Substitutions in a nanobody against an Enterococcus gallinarum NUDIX protein

The target was a NUDIX domain-containing protein from Enterococcus gallinarum, possibly one domain of it: MDEKLYFSYVVIITKYKGKYLFVKHKDRETFEIPGGKIDPGETAYEAAKRELFEETGALLFSVQKIFYYEVSTSSKTDYGIVFVSDITKKGMS

The starting binder was a 123-residue nanobody: QVQLQESGGGLVQAGSSLRLACAATGSNFSLFNMGWYRQAPGKQRGMVAIIDILGSTNYADSVKGRFTISRDNAKNTVYLQMNSLKPEDTATYYCHALDLGFRDDHGRPGDYWGQGTQVTVSS

Structure prediction before any mutation:
């Protein structure tokens, strides 16, 4: 099964207490949905869970894949995957 | 190459409404996270409203309940409906797109800005 699609990026549309969460990374002036690169050796689900914890402090949450999309660069094609999450418990923000 | 064109700015009295539009060309608009940012002279550019690829939104506290961001993927356009305008809303308003479908050589998504439209609210 190692011929499955490999995903390079995850984004997680994230809800907590009825509100959508957006994050501002230190290197940017803009607000974004949580997400990031998939690390070597991670599945897309593992990356989504890690990014969600790292960026929001989520401790208990659902994660569901909804679709994937093509990501273009100047020299290659990668894939990104969109998840949705409902956080039920967070650590301190 | 993504290009963003804002429209709808102008000079209005306090309490009035305006609707800004931002039309995008170039790439797959359905993969754009879109936003409106504003900058008054001598101040840093700040977020006003953002809308993601599934239509989830967030707003600056100063505009909640008065401003509404929306998108029309068929027209490649994002809107900002601005109600109950105050003199404090006076600024240049910039459209911003983050193209999730493109990554540069550093792994960053495409990050594009319009040239801005002036909104001036007189008391």
């Amino acid at each position: 099964m190692d011929e499955k699609l490999y995903f390079s990026y995850v984004v997680i549309i994230t809800k907590y207490k009825g509100k959508y969460l957006f994050v501002k990374h230190k290197d940017r002036e803009t607000f974004e949905i949580p997400g990031g690169k998939i690390d070597p050796g991670e599945t897309a689900y593992e990356a989504a869970k890690r990014e969600l914890f790292e960026e929001t402090g989520a401790l208990l949450f659902s994660v569901q894949k909804i679709f994937y999309y093509e990501v273009s660069t100047s020299s290659k094609t990668d894939y990104g995957i969109v998840f949705v999450s409902d956080i039920t418990k967070k650590g301190m923000s | 190459q993504v290009q963003l064109q804002e429209s709808g700015g102008g000079l209005v009295q306090a309490g009035s409404s305006l609707r800004l539009a931002c039309a995008a060309t170039g790439s797959n608009f359905s993969l754009f996270n879109m936003g409106w940012y504003r900058q008054a002279p001598g101040k840093q550019r700040g977020m006003v409203a953002i809308i993601d690829i599934l239509g989830s939104t967030n707003y600056a506290d100063s505009v909640k309940g008065r401003f509404t961001i929306s998108r029309d993927n068929a027209k490649n356009t994002v809107y900002l409906q601005m109600n109950s305008l105050k003199p404090e809303d006076t600024a240049t308003y910039y459209c911003h797109a983050l193209d999730l479908g493109f990554r540069d050589d550093h792994g960053r998504p495409g990050d594009y800005w319009g040239q801005g439209t002036q909104v001036t609210v007189s008391s």

The site combined strands and loops. The nanobody's framework met the target loop at E29, T30 and F31, while CDR2 lay against target I13, Y20, F22 and I33. CDR1 reached target Y69, and CDR3 paired its backbone with target S72. Both chains are numbered sequentially, without an antibody numbering scheme.

Every structure and outcome here was computed, with nothing measured in a laboratory. Each design was made from, and compared with, the best so far, called the baseline. Substitutions always refer to the binder.

The first design, L54->N/R108->V, gave a large predicted loss. In CDR2, L54 had packed against target I13, while R108 in CDR3 lay near the like-charged target R28. Burying a polar amide may have cost more than removing that repulsion saved, but the variant could not be placed reliably.

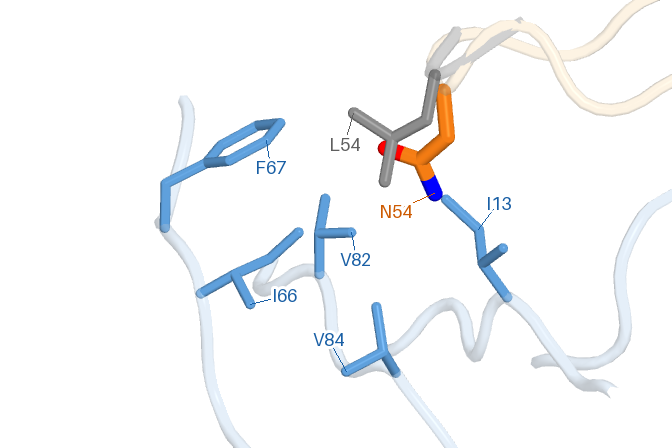
L54->N overlaid on the baseline pose near target I13, F67 and V82, with the old side chain gray, the new one orange and target residues blue. These views use one predicted model apiece and draw its polar contacts as dashes; the description keeps to bonds found in a majority of the models.

H96->T/G101->W, both in CDR3, produced a predicted loss. H96 had rested on target T30, and G101 had hydrogen bonded backbone to backbone with target S72. A bulky indole might disturb that pairing, though the new arrangement was uncertain.

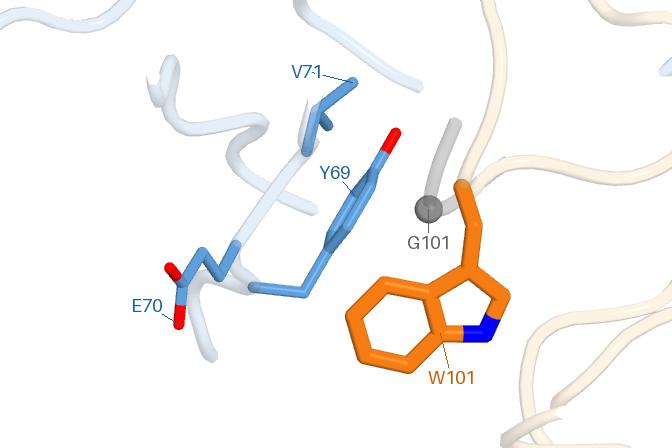
G101->W beside target Y69, E70 and V71.

With G107->Y alone came a large predicted loss and no dependable model of the complex. This CDR3 glycine had only grazed target Y9 and K37, so its contacts explained little. The loop may need glycine's small size or backbone freedom.

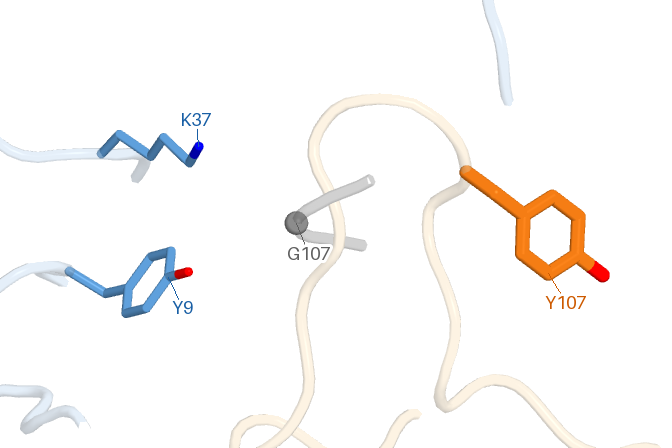
G107->Y overlaid on the baseline pose near target Y9 and K37.

N33->E/G101->L led to a large predicted loss, leaving the binder's position unresolved. N33 in CDR1 had sat at the edge of target I33, an unpromising neighbor for a charge. Leucine also added bulk where G101 paired with target S72, and either change could have been responsible.

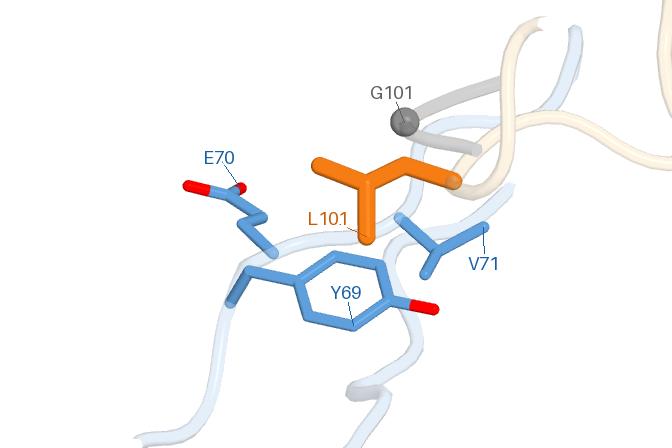
G101->L overlaid on the baseline pose beside target Y69, E70 and V71.

L100->P/F102->Y, in CDR3, left predicted binding essentially unchanged. Proline kept leucine's contact with target Y69, while tyrosine stayed on target S72 but gave up T73. Elsewhere, binder I53 gained packing on target V82 and binder D52 lost it on target I13. These shifts may have balanced, and the baseline stayed.

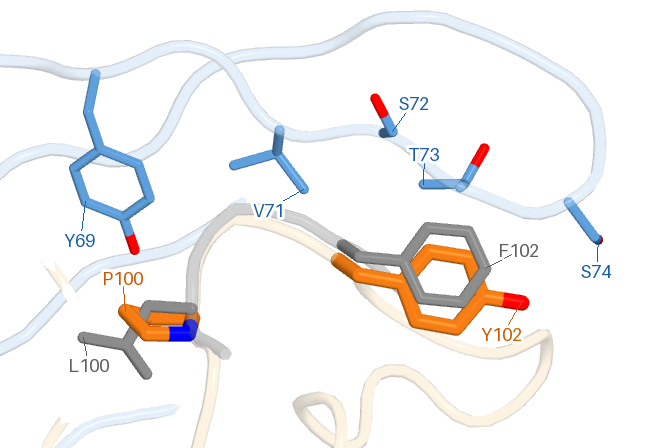
L100->P/F102->Y with target Y69, S72 and T73.

L31->F by itself caused a large predicted loss. The CDR1 leucine had packed against target Y69, and with phenylalanine no trustworthy pose emerged. Since both are hydrophobic, this contact probably depended on shape as well.

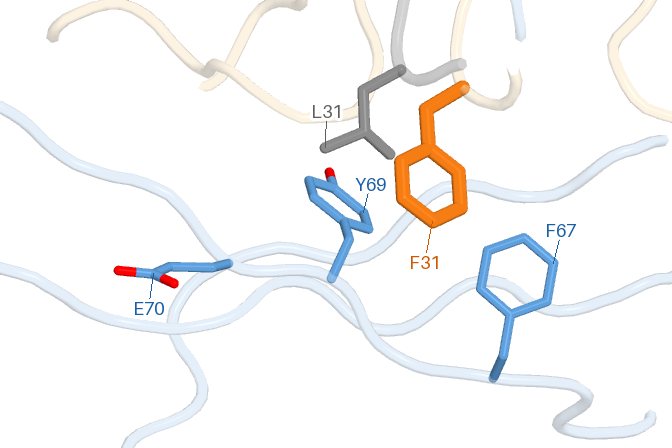
L31->F near target F67, Y69 and E70.

For L31->T/F102->D, the result was a large predicted loss, with the binding mode unclear. Threonine offered target Y69 less nonpolar surface than leucine, and aspartate put a charge where a ring had covered target S72 and T73. Their effects could not be separated.

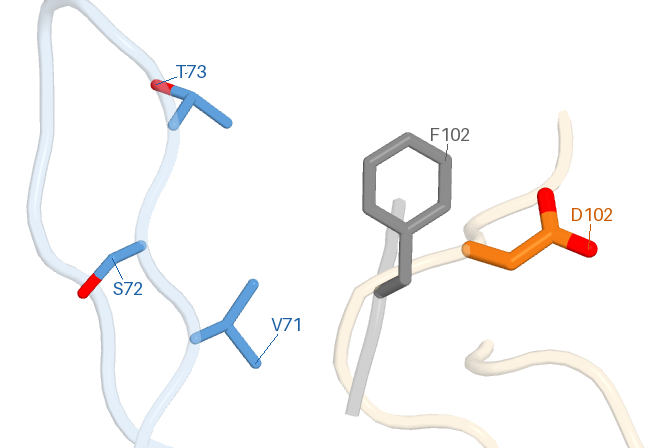
F102->D beside target V71, S72 and T73.

L31->Q/N58->I brought a large predicted loss and no reliable pose. The pair put a polar group at the contact with target Y69 and branched the CDR2 side chain resting on target F22. Every replacement of L31 had now accompanied a loss, suggesting a close fit for leucine.

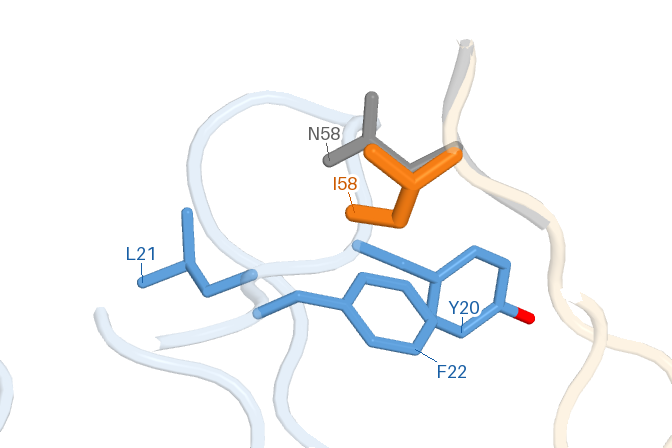
N58->I overlaid on the baseline pose near target Y20, L21 and F22.

A large predicted loss followed I53->R/L54->F in CDR2. I53 had lightly touched target I13, F67 and V82, and L54 had packed on I13. That hydrophobic patch would plausibly resist a charge and might lack room for a ring, although the variant's placement was too uncertain to tell.

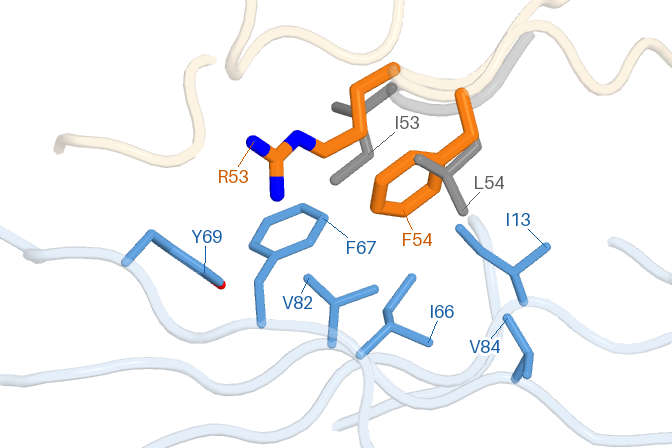
I53->R/L54->F overlaid on the baseline pose near target I13, F67 and V82.

L98->T/G107->Y registered a large predicted loss, without a credible pose. L98 in CDR3 had lain against target E32. Because G107->Y had done comparable damage alone, this design said little about threonine.

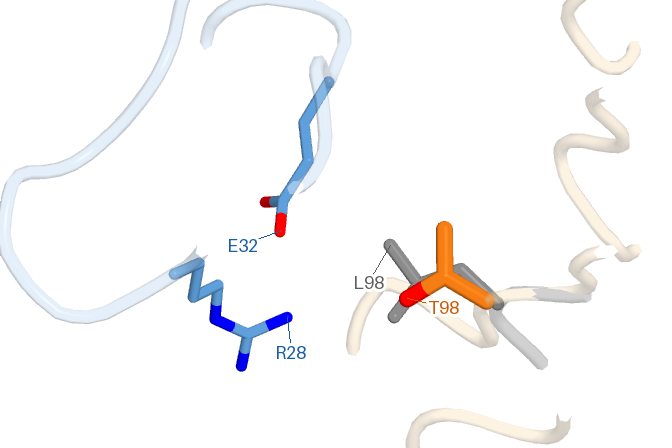
L98->T overlaid on the baseline pose near target R28 and E32.

G107->N/R108->K came out as a predicted loss, and its contacts could not be established. Lysine preserved the positive charge near target R28, while asparagine added a side chain near target Y9 and K37. The result was consistent with a preference for glycine at 107, without proving one.

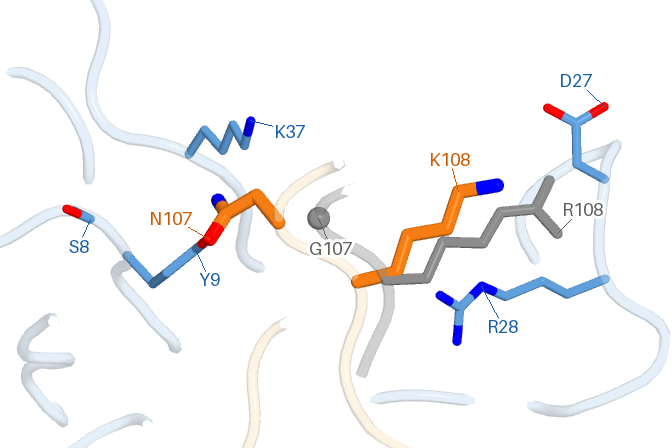
G107->N/R108->K overlaid on the baseline pose near target Y9, R28 and K37.

L54->K/S56->M resulted in a large predicted loss, with no settled orientation on the target. Lysine brought a charge to the contact with target I13, and methionine lengthened the side chain facing target Y20. Amide, aromatic and charged replacements of L54 had all fared badly, though always alongside another substitution.

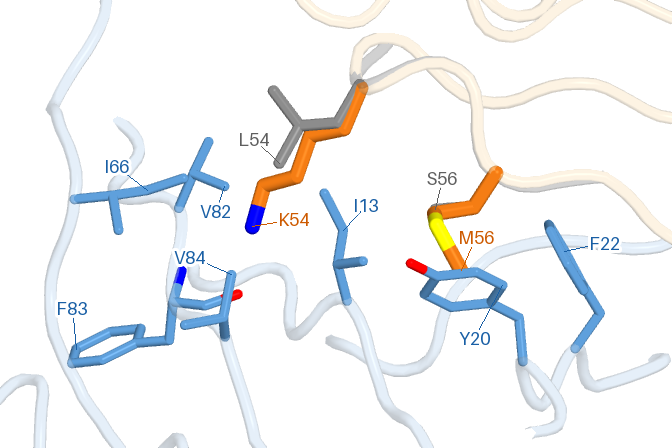
L54->K/S56->M overlaid on the baseline pose near target I13, Y20 and F22.

T57->W/D105->R delivered a predicted gain and became the baseline. In CDR2, tryptophan only brushed target Y20 and F22, as threonine had. In CDR3, arginine gave up aspartate's hydrogen bond to target S74 and scarcely met that residue. These contacts did not explain the gain, and neither substitution could be credited alone.

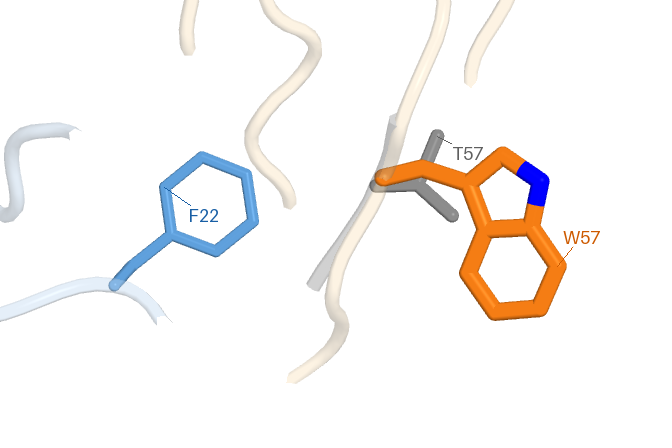
T57->W near target F22.

I50->V/L100->Y yielded a predicted gain and was carried forward. The smaller V50 in CDR2 kept target F22 but released target F31. In this baseline, L100 had packed on target V11 and Y69. Tyrosine kept both, added packing on target I33 and hydrogen bonded to its backbone, as suits a ring tipped with a hydroxyl.

Elsewhere, binder N33 and N58 gained hydrogen bonds to the backbones of target F31 and Y20, respectively, and binder I53 settled against target I33. The whole interface seemed to fit more closely, though the two substitutions were not tested apart.

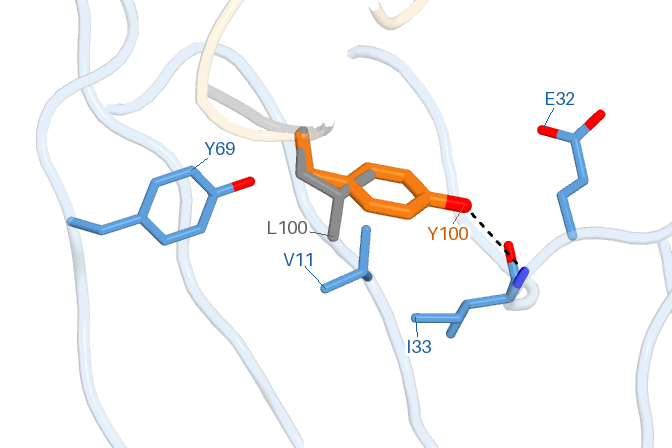
L100->Y among target V11, E32, I33 and Y69.

S56->N gave a predicted gain on its own and joined the baseline. Serine had simply packed against target Y20, whereas asparagine both packed and formed a hydrogen bond there. The longer reach of its amide probably helped, and binder N33 also gained packing on target I33.

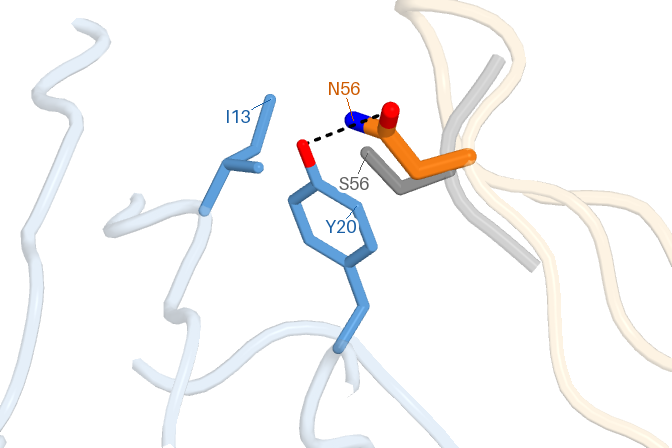
S56->N near target I13 and Y20.

Y100->N/G101->T incurred a large predicted loss. Asparagine retained target Y69 but lost V11 and I33, including the backbone hydrogen bond, while T101 still paired with target S72. Binder N33 lost its bond to target F31, and binder R45 and I53 lost packing on target E29 and I33, respectively. A new salt bridge from binder D111 to target R28 evidently did not compensate.

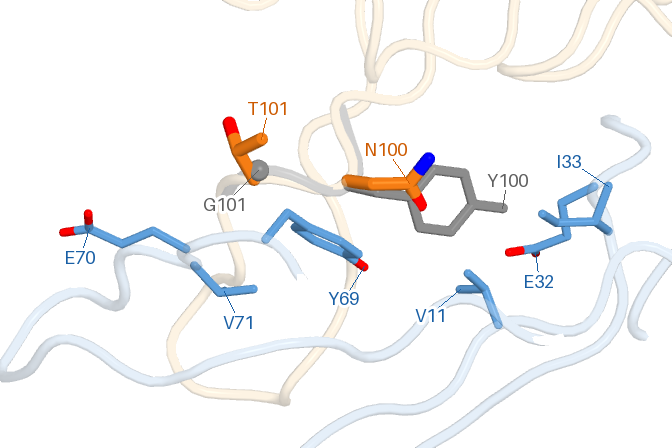
Y100->N/G101->T near target V11, I33, Y69 and V71.

The single substitution Y100->W meant a large predicted loss. Tryptophan still packed on target V11, I33 and Y69, but the hydrogen bond to the I33 backbone disappeared. Binder N33 lost its hold on target F31 and I33, and binder R45 its packing on target E29. Aromatic bulk was apparently insufficient without tyrosine's shape and hydroxyl.

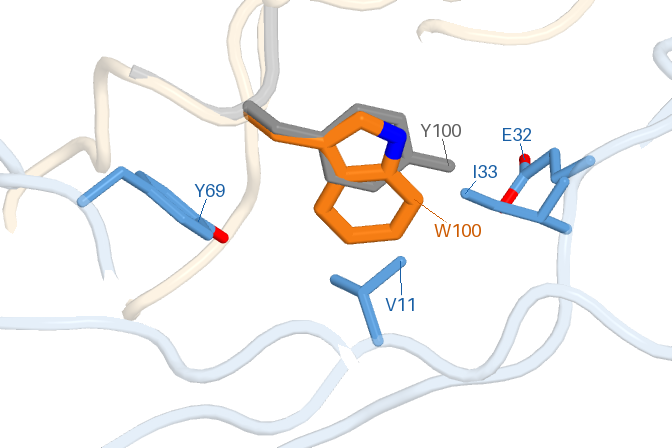
Y100->W among target V11, E32, I33 and Y69.

Y100->L/R103->G showed a large predicted loss and could not be positioned with confidence. Restoring leucine removed the group that had bonded to target I33. Glycine removed a CDR3 side chain that had packed on target Y9 and V71, and may have loosened that position's backbone pairing with target S72.

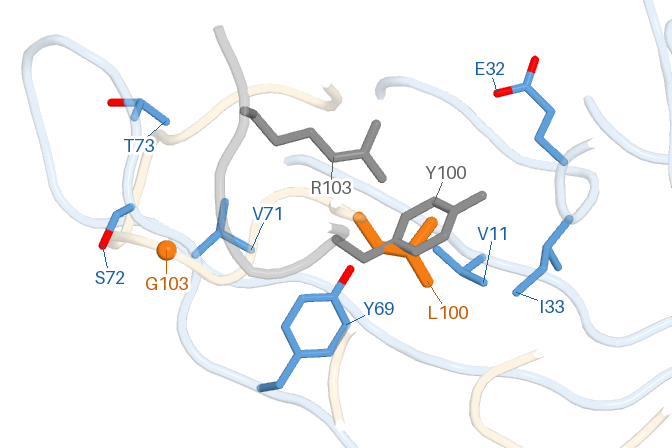
Y100->L/R103->G overlaid on the baseline pose near target V11, I33, V71 and S72.

The best design carried I50->V/S56->N/T57->W/L100->Y/D105->R, a large predicted gain over the start, with a confidently modelled interface: QVQLQESGGGLVQAGSSLRLACAATGSNFSLFNMGWYRQAPGKQRGMVAVIDILGNWNYADSVKGRFTISRDNAKNTVYLQMNSLKPEDTATYYCHALDYGFRDRHGRPGDYWGQGTQVTVSS

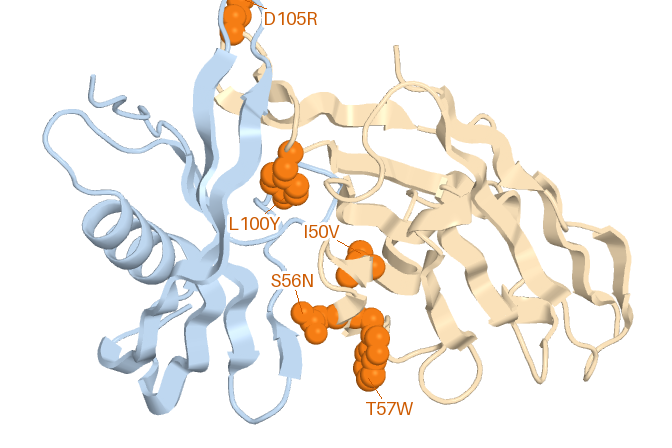
The final complex, with the target pale blue, the binder pale orange and side chains differing from the start as orange spheres.

Against this target, the predictions favored tyrosine at binder position 100, packing among target V11, I33 and Y69 while bonding to the I33 backbone. They favored asparagine at 56 against target Y20, leucine at 31 against target Y69, and glycine at 107. Paired substitutions gave weaker support for keeping aliphatic I53 and L54 on the patch around target I13, and G101 and R103 along the target strand at S72. V50, W57 and R105 arrived in favorable pairs, with their individual value unknown.

Binder N33 and N58 added hydrogen bonds to the target backbone, and the untested framework residues Y37, R45, M47 and W113 held the target loop from E29 to F31. The predictions argued against larger rings at 31 and 100, against bulk at 107 and, more tentatively, against polar or charged side chains on the hydrophobic patch. Overall, they favored snug nonpolar packing combined with well-placed, uncharged hydrogen-bonding groups.